# Mutating a nanobody against a bacterial RelE-domain-containing protein

The target is a RelE-domain-containing protein from bacteria, possibly a single domain of it: MTYKLVLSDEVRKQLKKMDKHVGLMLAKDMKKRLDGLTNPRQIGKALTGQFKGLWRYRVGSYRVICHIIDDELVVLALEVGHRKEIYK

The starting binder is a nanobody, numbered sequentially along its chain rather than by an antibody scheme: QVQLVESGGGPVEAGGSLRLSCAASGRTSDIRLMAWFRQAPGKEREFLSVLYWDVGITSIADSVKGRFTMSRDPAKITVYLQMNGLKPEDTAVYYCAAWPKSRSFFSDPGEDYYDWGQGTQVTVSS

The two are predicted to dock like this:
Amino acid sequence: MTYKLVLSDEVRKQLKKMDKHVGLMLAKDMKKRLDGLTNPRQIGKALTGQFKGLWRYRVGSYRVICHIIDDELVVLALEVGHRKEIYK
Amino acid sequence: QVQLVESGGGPVEAGGSLRLSCAASGRTSDIRLMAWFRQAPGKEREFLSVLYWDVGITSIADSVKGRFTMSRDPAKITVYLQMNGLKPEDTAVYYCAAWPKSRSFFSDPGEDYYDWGQGTQVTVSS
């Protein structure tokens, strides 16, 4: 059983606002790292506090916030952020 | 700001069903997701379900899976919580919540980023 990566509209908008080459490479890298996983919880970091239930993944210099939805076999990407521009 | 109004709560006998509604108004184009929570007296607020507006995907908490389902009417900017097989332990105030697009998931996790409704009481009797 494998999980499909699904991009929210916000992630699609963020990718479009980036430099075209950067956005295309990030989209490709997210698919490579996050699409088709058998165990998405093995490679991510669970968030805490108000974000409990969400997961953070490292994709190069970016971080991707996802919701793992087991019933749909979906890893839903909710937001991307550059490691230098996010709350630590 | 999004204003949220829950309705459909009330008394119900064990084994019964209720359908809660939450109508959103105001800056509804700013909604990223809507969620249902509940809070029983003396307990912490419990997450029940979420709907991601753009993609229409829902997720339901394990504690109510198989009994509760979440849905929406996109024409009315309204979400529903269908509750079947109700038990006395489901007695709580049920809250609708919305997460605005302007609030980042990379922000301080100690802050409350939801817009909350006022809640609707569900009381399940034996």
């Amino acid at each position: 059983m494998t999980y499909k990566l699904v991009l929210s509209d916000e992630v699609r908008k963020q990718l479009k606002k980036m430099d075209k080459h950067v956005g295309l490479m990030l989209a490709k890298d997210m698919k490579k790292r996050l699409d088709g996983l058998t165990n998405p919880r093995q490679i991510g970091k669970a968030l805490t506090g108000q974000f409990k239930g969400l997961w953070r993944y490292r994709v190069g210099s970016y971080r991707v916030i996802c919701h793992i939805i087991d019933d749909e076999l979906v890893v839903l990407a909710l937001e991307v952020g550059h490691r230098k521009e996010i709350y630590k | 700001q999004v204003q949220l109004v829950e309705s459909g709560g009330g008394p119900v006998e064990a084994g019964g069903s209720l359908r809660l509604s939450c109508a959103a108004s105001g800056r509804t184009s700013d909604i990223r997701l809507m969620a249902w929570f509940r809070q029983a007296p003396g307990k912490e607020r419990e997450f029940l379900s979420v709907l991601y507006w753009d993609v229409g995907i829902t997720s339901i908490a394990d504690s109510v899976k198989g009994r509760f389902t979440m849905s929406r009417d996109p024409a009315k900017i309204t979400v529903y919580l269908q509750m079947n097989g109700l038990k006395p332990e489901d007695t709580a105030v049920y809250y609708c919540a919305a997460w605005p697009k302007s609030r980042s998931f990379f922000s301080d996790p100690g802050e409350d980023y939801y817009d909350w409704g006022q809640g609707t009481q569900v009381t399940v009797s034996s």

All structures and binding outcomes here come from prediction, and none has been measured.

1. The first variant has serine in place of Thr58, in the binder's CDR2 loop. Predicted affinity is essentially unchanged. Threonine only grazes the target's Ile69, and serine does the same. The mutation removes a methyl group and keeps the hydroxyl, and that methyl appears to do little in this setting. The starting design remains the running best.

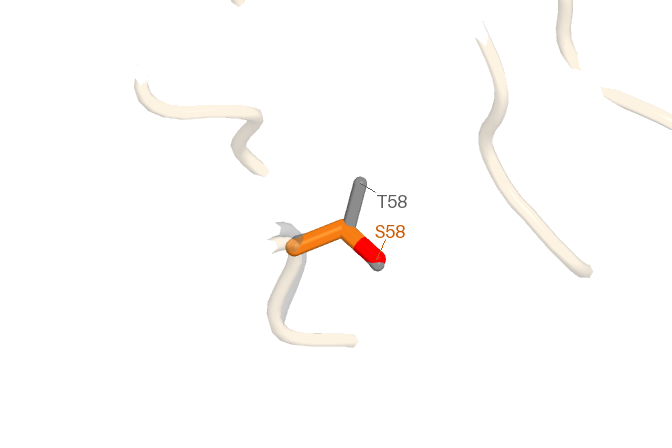
Serine in place of binder Thr58, with the old side chain gray and the new one orange; target residues, blue in these close-ups, are too distant to be drawn here. Throughout, dashed lines are the polar contacts of just the one model drawn; the text counts only contacts that most of the models share.

2. With tyrosine in place of Phe105, in CDR3, predicted affinity decreases sharply. The phenylalanine lies against a hydrophobic patch formed by the target's Phe51, Leu54, Ile65 and Leu78, while its backbone hydrogen-bonds to target Glu79. Tyrosine keeps that bond and the contacts with Phe51 and Ile65, but trades Leu54 and Leu78 for Leu47 and Arg56, donating or accepting a hydrogen bond at the arginine. A plausible reading is that the ring moves to accommodate its hydroxyl, and the new polar contact cannot repay the lost nonpolar fit. The mutation is dropped.

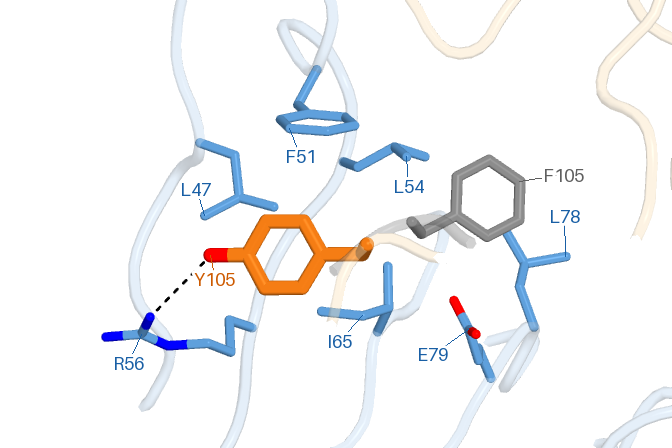
Tyrosine in place of binder Phe105, with target Leu47, Phe51, Leu54, Arg56, Ile65, Leu78 and Glu79.

3. Serine in place of Glu111, also in CDR3, leaves computed binding about where it was. The glutamate has only a glancing contact with Gln50, in a target loop. With serine, the binder's backbone at this position forms a hydrogen bond to Gln50, and binder Ile57 settles against target Ile69. Extra contacts need not mean a net gain, perhaps because exposed polar groups already bond well to water. The running best keeps Glu111.

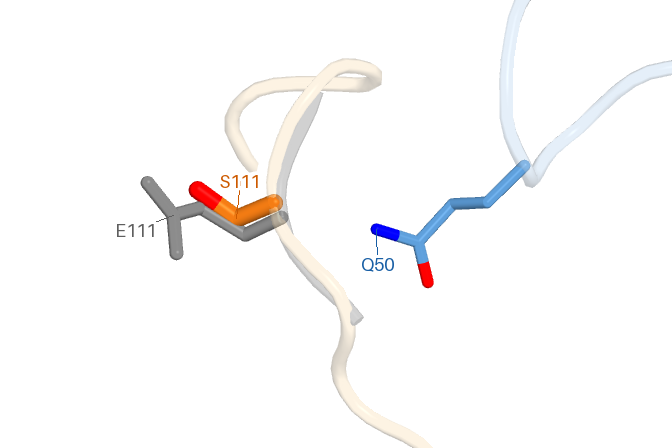
Serine in place of binder Glu111, with target Gln50.

4. Next comes tryptophan in place of Phe105 in CDR3, and computed binding goes down steeply. The variant cannot be placed reliably on the target, so there are no new contacts to interpret. Tryptophan is aromatic and largely hydrophobic, but its double ring is much bulkier than phenylalanine. Together with the tyrosine result, this suggests that the patch around target Leu54, Ile65 and Leu78 suits a plain phenyl ring and tolerates additions poorly. Phe105 stays.

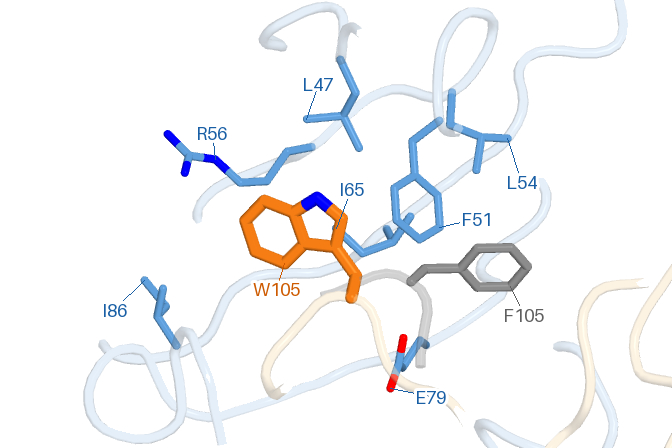
Tryptophan in place of binder Phe105, with target Leu47, Phe51, Leu54, Arg56, Ile65, Glu79 and Ile86.

5. Putting histidine in place of Val55, in CDR2, makes predicted affinity decrease. Both side chains touch Leu76 on a target strand, so the differences lie elsewhere. Binder Asp54 loses its contact with target Asp9, including a hydrogen bond to that residue's backbone, and binder Ser59 parts from target Ile69. A new contact between binder Tyr114 and target Gln50 does not make up for this. The larger, more polar histidine probably unsettles its neighbors in the loop, and valine is retained.

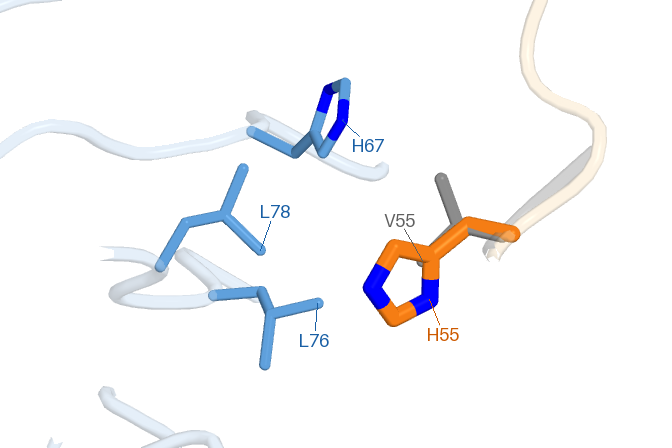
Histidine in place of binder Val55, with target His67, Leu76 and Leu78, and the old binder laid onto the new pose.

6. This variant carries lysine in place of Asp54, in CDR2. Computed binding goes down by a large margin. The aspartate sits close to the target's Asp9, an apparently unfavorable pairing of negative charges, but it also hydrogen-bonds to the Asp9 backbone. Lysine turns the repulsion into a salt bridge and gives up that hydrogen bond, and the whole binder shifts. Binder Tyr52 leaves target His67 and bonds to Glu10, binder Val55 loses target Leu76, and framework Phe47 meets target Lys52 and Gly53. Fixing one charge pair seems to cost the arrangement that the rest of CDR2 depends on, and the running best keeps Asp54.

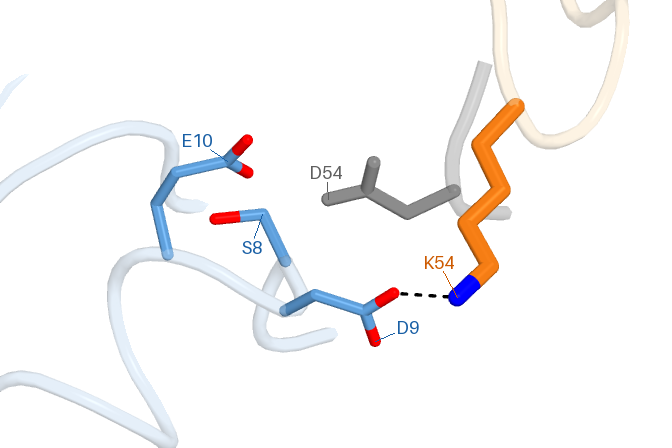
Lysine in place of binder Asp54, with target Ser8, Asp9 and Glu10.

7. Tyrosine in place of Phe106, in CDR3, brings a large decrease in predicted affinity. The phenylalanine nestles among the target's Arg63, Ile65, Glu79, Val80, Gly81 and Ile86. Charged residues can line such a site because their side chains have nonpolar stretches. The tyrosine variant yields no trustworthy arrangement of the complex, so the cause can only be inferred: a closely surrounded ring may have neither room nor a bonding partner for an added hydroxyl. The starting design is still the running best.

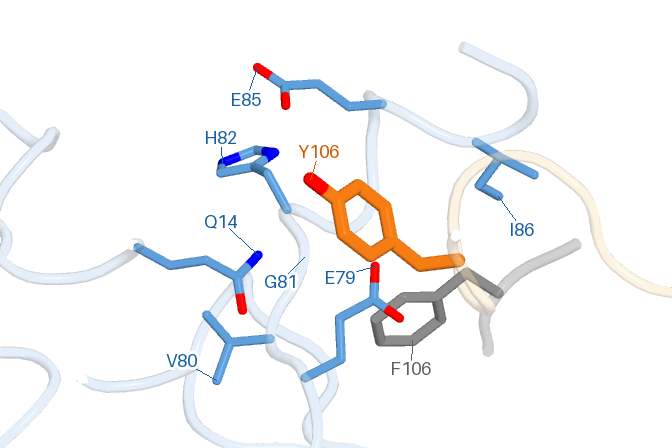
Tyrosine in place of binder Phe106, with target Gln14, Glu79, Val80, Gly81, His82, Glu85 and Ile86.

8. With lysine in place of Tyr113, late in CDR3, predicted affinity increases. The tyrosine rests against the target's Phe51, whereas lysine makes no lasting contact with the target. Binder Trp99, Phe105 and Pro109 also lose touch with Phe51, which now meets the binder's framework residue Phe47. Removing the tyrosine may let this target loop find a more comfortable seat, although the contacts alone do not account for the gain. This variant becomes the running best.

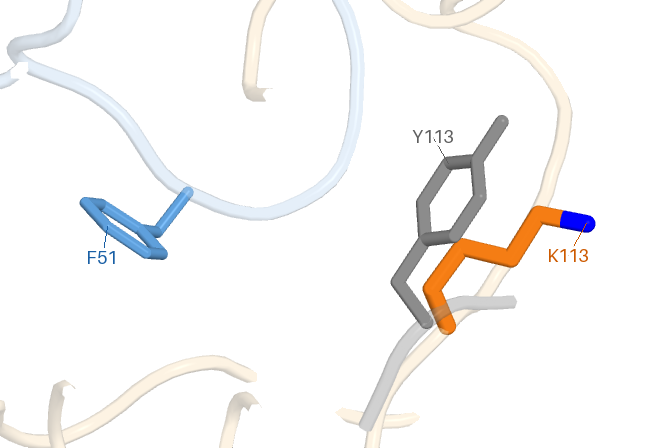
Lysine in place of binder Tyr113, with target Phe51.

9. Glutamate in place of Tyr52, in CDR2, sends computed binding far down. Tyrosine does two jobs on the target's strands: it hydrogen-bonds to His67, and it lies against His67, Leu76 and Leu78. No dependable binding geometry emerges for the glutamate variant. Glutamate could in principle bond to a histidine, but it lacks the broad ring and would bring a charge close to the leucines, which is likely to be costly. The mutation is not kept.

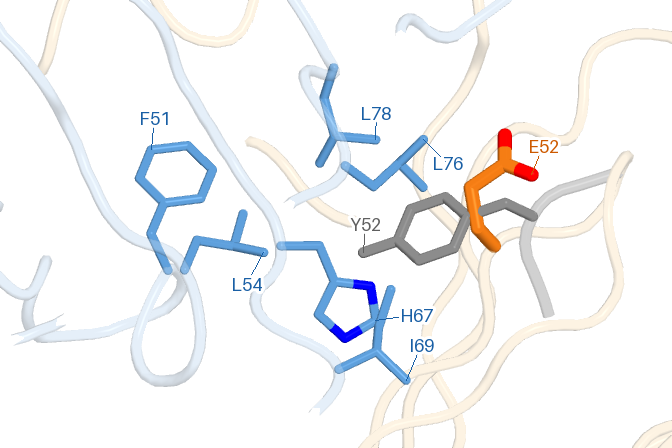
Glutamate in place of binder Tyr52, with target Phe51, Leu54, His67, Ile69, Leu76 and Leu78.

10. When the binder has arginine in place of Trp99, near the start of CDR3, computed binding goes up. In the running best, the tryptophan has already lost its contact with target Phe51, and arginine finds no consistent partner in this variant either. The gains appear elsewhere: binder Arg32, in CDR1, comes against target Leu78, and binder Pro109 touches target Gln50 and bonds to it through the backbone. The effect may be indirect, with the loops settling differently once an idle, bulky ring is gone. The new running best carries both Arg99 and Lys113.

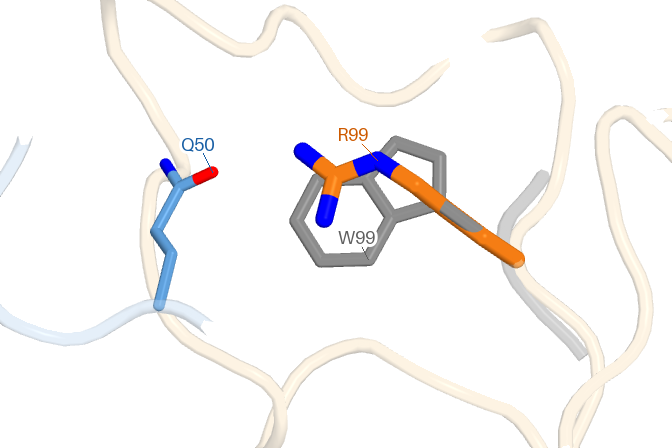
Arginine in place of binder Trp99, with target Gln50.

11. The next mutation is asparagine in place of Tyr52 in CDR2, and predicted affinity decreases greatly. Asparagine preserves the hydrogen bond to target His67 and still reaches Leu76, but no longer lies against His67 or Leu78. Binder Arg32 loses target Glu10 and Leu78, and binder Ser59 loses Ile69, while binder Leu33 and Ile57 pick up target Phe51 and Ile69, respectively. The hydrogen bond alone is evidently not enough, which points to the surface covered by the tyrosine ring. Tyr52 is retained.

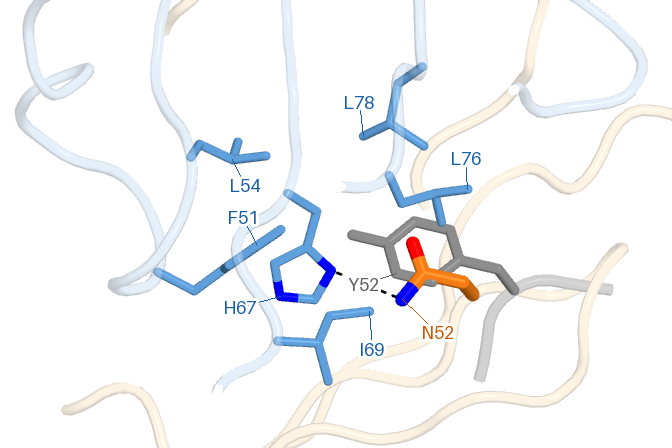
Asparagine in place of binder Tyr52, with target Phe51, Leu54, His67, Ile69, Leu76 and Leu78.

12. Leucine in place of Ile57, in CDR2, makes no appreciable difference to predicted affinity. Isoleucine only brushes the target's Val6, Ile69, Glu72 and Val74. Leucine, the same size but branched farther from the backbone, makes firmer contact with Ile69 and Glu72. Meanwhile, binder Arg32 slips off target Leu78 and binder Pro109 no longer rests against target Gln50, so gains and losses may cancel. The running best is unchanged.

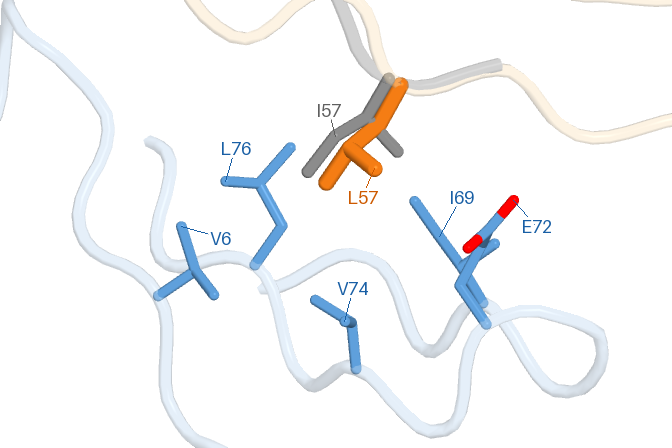
Leucine in place of binder Ile57, with target Val6, Ile69, Glu72, Val74 and Leu76.

13. Serine in place of Thr58 returns, now in the binder with Arg99 and Lys113. Computed binding again holds roughly level. Either side chain merely skims the target's Ile69 and Glu72. Binder Pro109 loses its contact and backbone hydrogen bond with target Gln50 at no evident cost, suggesting that these interactions matter little. This variant does not replace the running best.

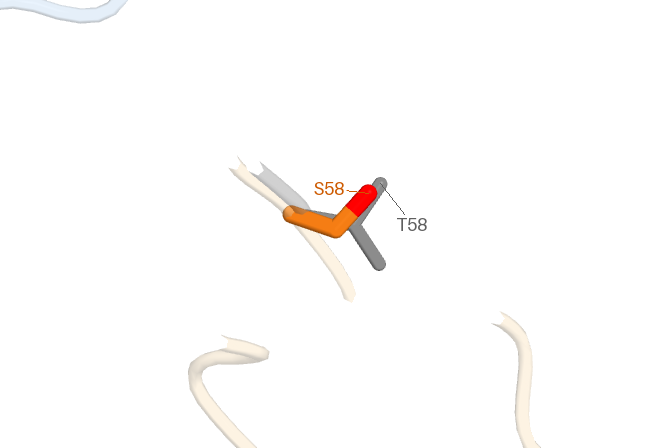
Serine in place of binder Thr58, with no target residue near enough to be drawn.

14. This variant combines leucine in place of Ile57 with serine in place of Thr58, both in CDR2. Predicted affinity increases. Leu57 now fits against target Val74 as well as Ile69 and Glu72, while Ser58 stays at the fringe of the interface, and binder Pro109 loses its backbone bond to target Gln50. Neither mutation helps alone on this same background, so the credit belongs to the pair. One possibility is that serine, being less restrictive to the backbone than threonine, lets the leucine seat more fully. Both mutations enter the running best.

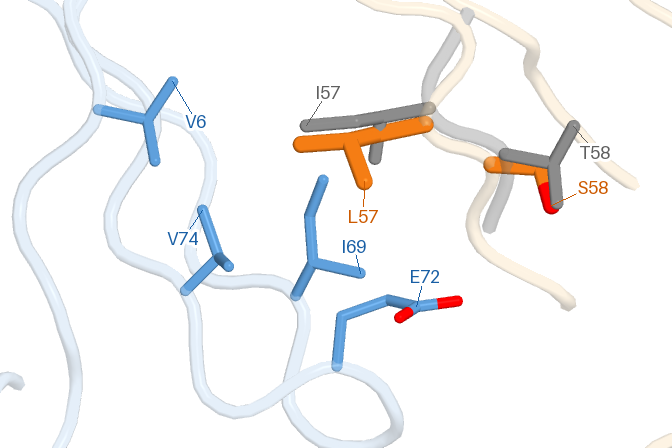
Leucine in place of binder Ile57 and serine in place of Thr58, with target Val6, Ile69, Glu72 and Val74.

15. With histidine in place of Leu57 in CDR2 and aspartate in place of Phe105 in CDR3, computed binding goes down heavily. In the running best, Leu57 covers target Ile69, Glu72 and Val74, and Phe105 covers Leu54, Ile65 and Leu78 while its backbone bonds to Gln50 and Glu79. The double mutant has no reliably predicted position on the target. Both mutations put polar groups against largely nonpolar surfaces. The earlier sensitivity of position 105 makes aspartate a natural suspect, but this variant cannot separate the two effects, and neither mutation is kept.

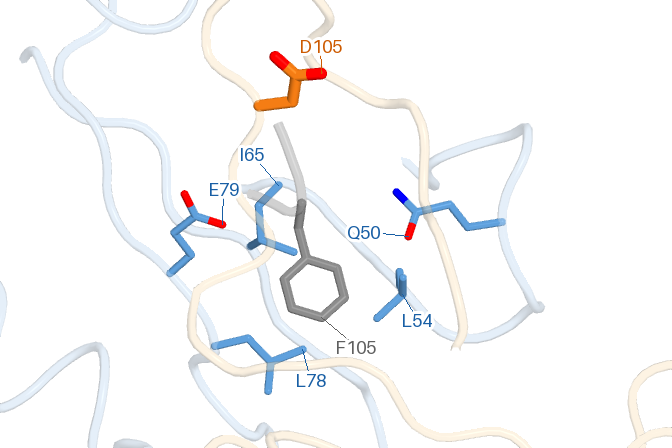
Aspartate in place of binder Phe105, with target Gln50, Leu54, Ile65, Leu78 and Glu79, and the variant laid onto the earlier design's pose.

16. For leucine in place of Tyr52, in CDR2, predicted affinity decreases sharply. The modelling does not settle on a convincing complex. Leucine is hydrophobic and might seem to suit target Leu76 and Leu78, but it has no flat ring and cannot hydrogen-bond to His67. Taken with glutamate and asparagine, it suggests that this site needs tyrosine's combination of reach, aromatic surface and a polar tip. The running best stands.

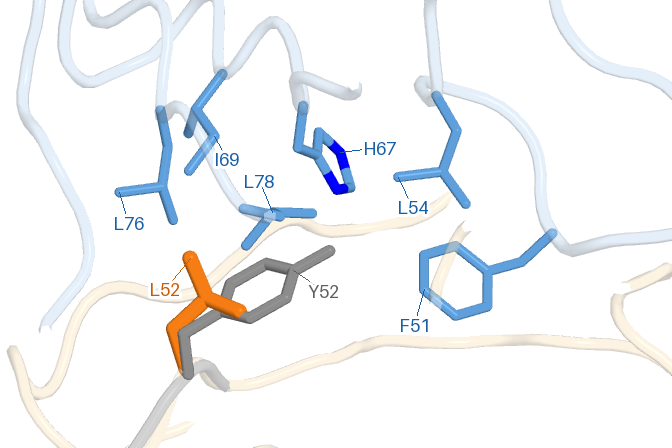
Leucine in place of binder Tyr52, with target Phe51, Leu54, His67, Ile69, Leu76 and Leu78, and the variant laid onto the earlier design's pose.

The best design overall is variant 14, with leucine in place of Ile57, serine in place of Thr58, arginine in place of Trp99 and lysine in place of Tyr113. Its predicted affinity is far higher than that of the starting design, and its interface is modelled with confidence.

Its sequence is: QVQLVESGGGPVEAGGSLRLSCAASGRTSDIRLMAWFRQAPGKEREFLSVLYWDVGLSSIADSVKGRFTMSRDPAKITVYLQMNGLKPEDTAVYYCAARPKSRSFFSDPGEDKYDWGQGTQVTVSS

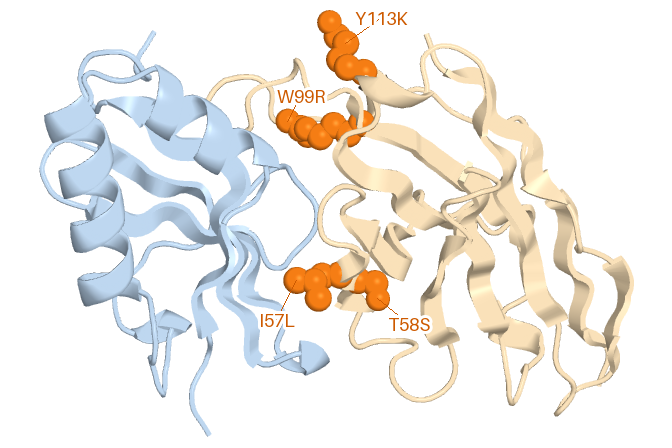
The whole final complex, with the target pale blue, the binder pale orange and the side chains that differ from the start as orange spheres.

Against this target, the predictions favor a binder that covers the hydrophobic face of the strands with closely fitting rings. Binder positions 105 and 106 both call for phenylalanine, the first over target Leu54, Ile65 and Leu78, and the second in the site lined by Arg63, Ile65, Glu79 to Gly81 and Ile86. Position 52 calls for tyrosine, bonding to target His67 and covering Leu76 and Leu78. Around these, the predictions prefer a small nonpolar valine at 55, aspartate at 54 despite the nearby target Asp9, and leucine at 57 paired with serine at 58.

At binder positions 99 and 113, arginine and lysine are favored over the original aromatics. In the final model, Arg99 hydrogen-bonds to target Gln50, and target Phe51 rests against binder Leu33, Phe47 and Val50. Polar contacts complete the interface, including binder Ser104 with target Glu79 and a salt bridge from framework Lys65 to target Asp71, though neither binder position is tested by mutation.

The predictions argue against adding a hydroxyl to either phenylalanine, enlarging the ring at 105, replacing Tyr52 with a nonaromatic side chain, or placing histidine at 55. They also discourage pursuing a single hydrogen bond or salt bridge at the expense of the surrounding fit.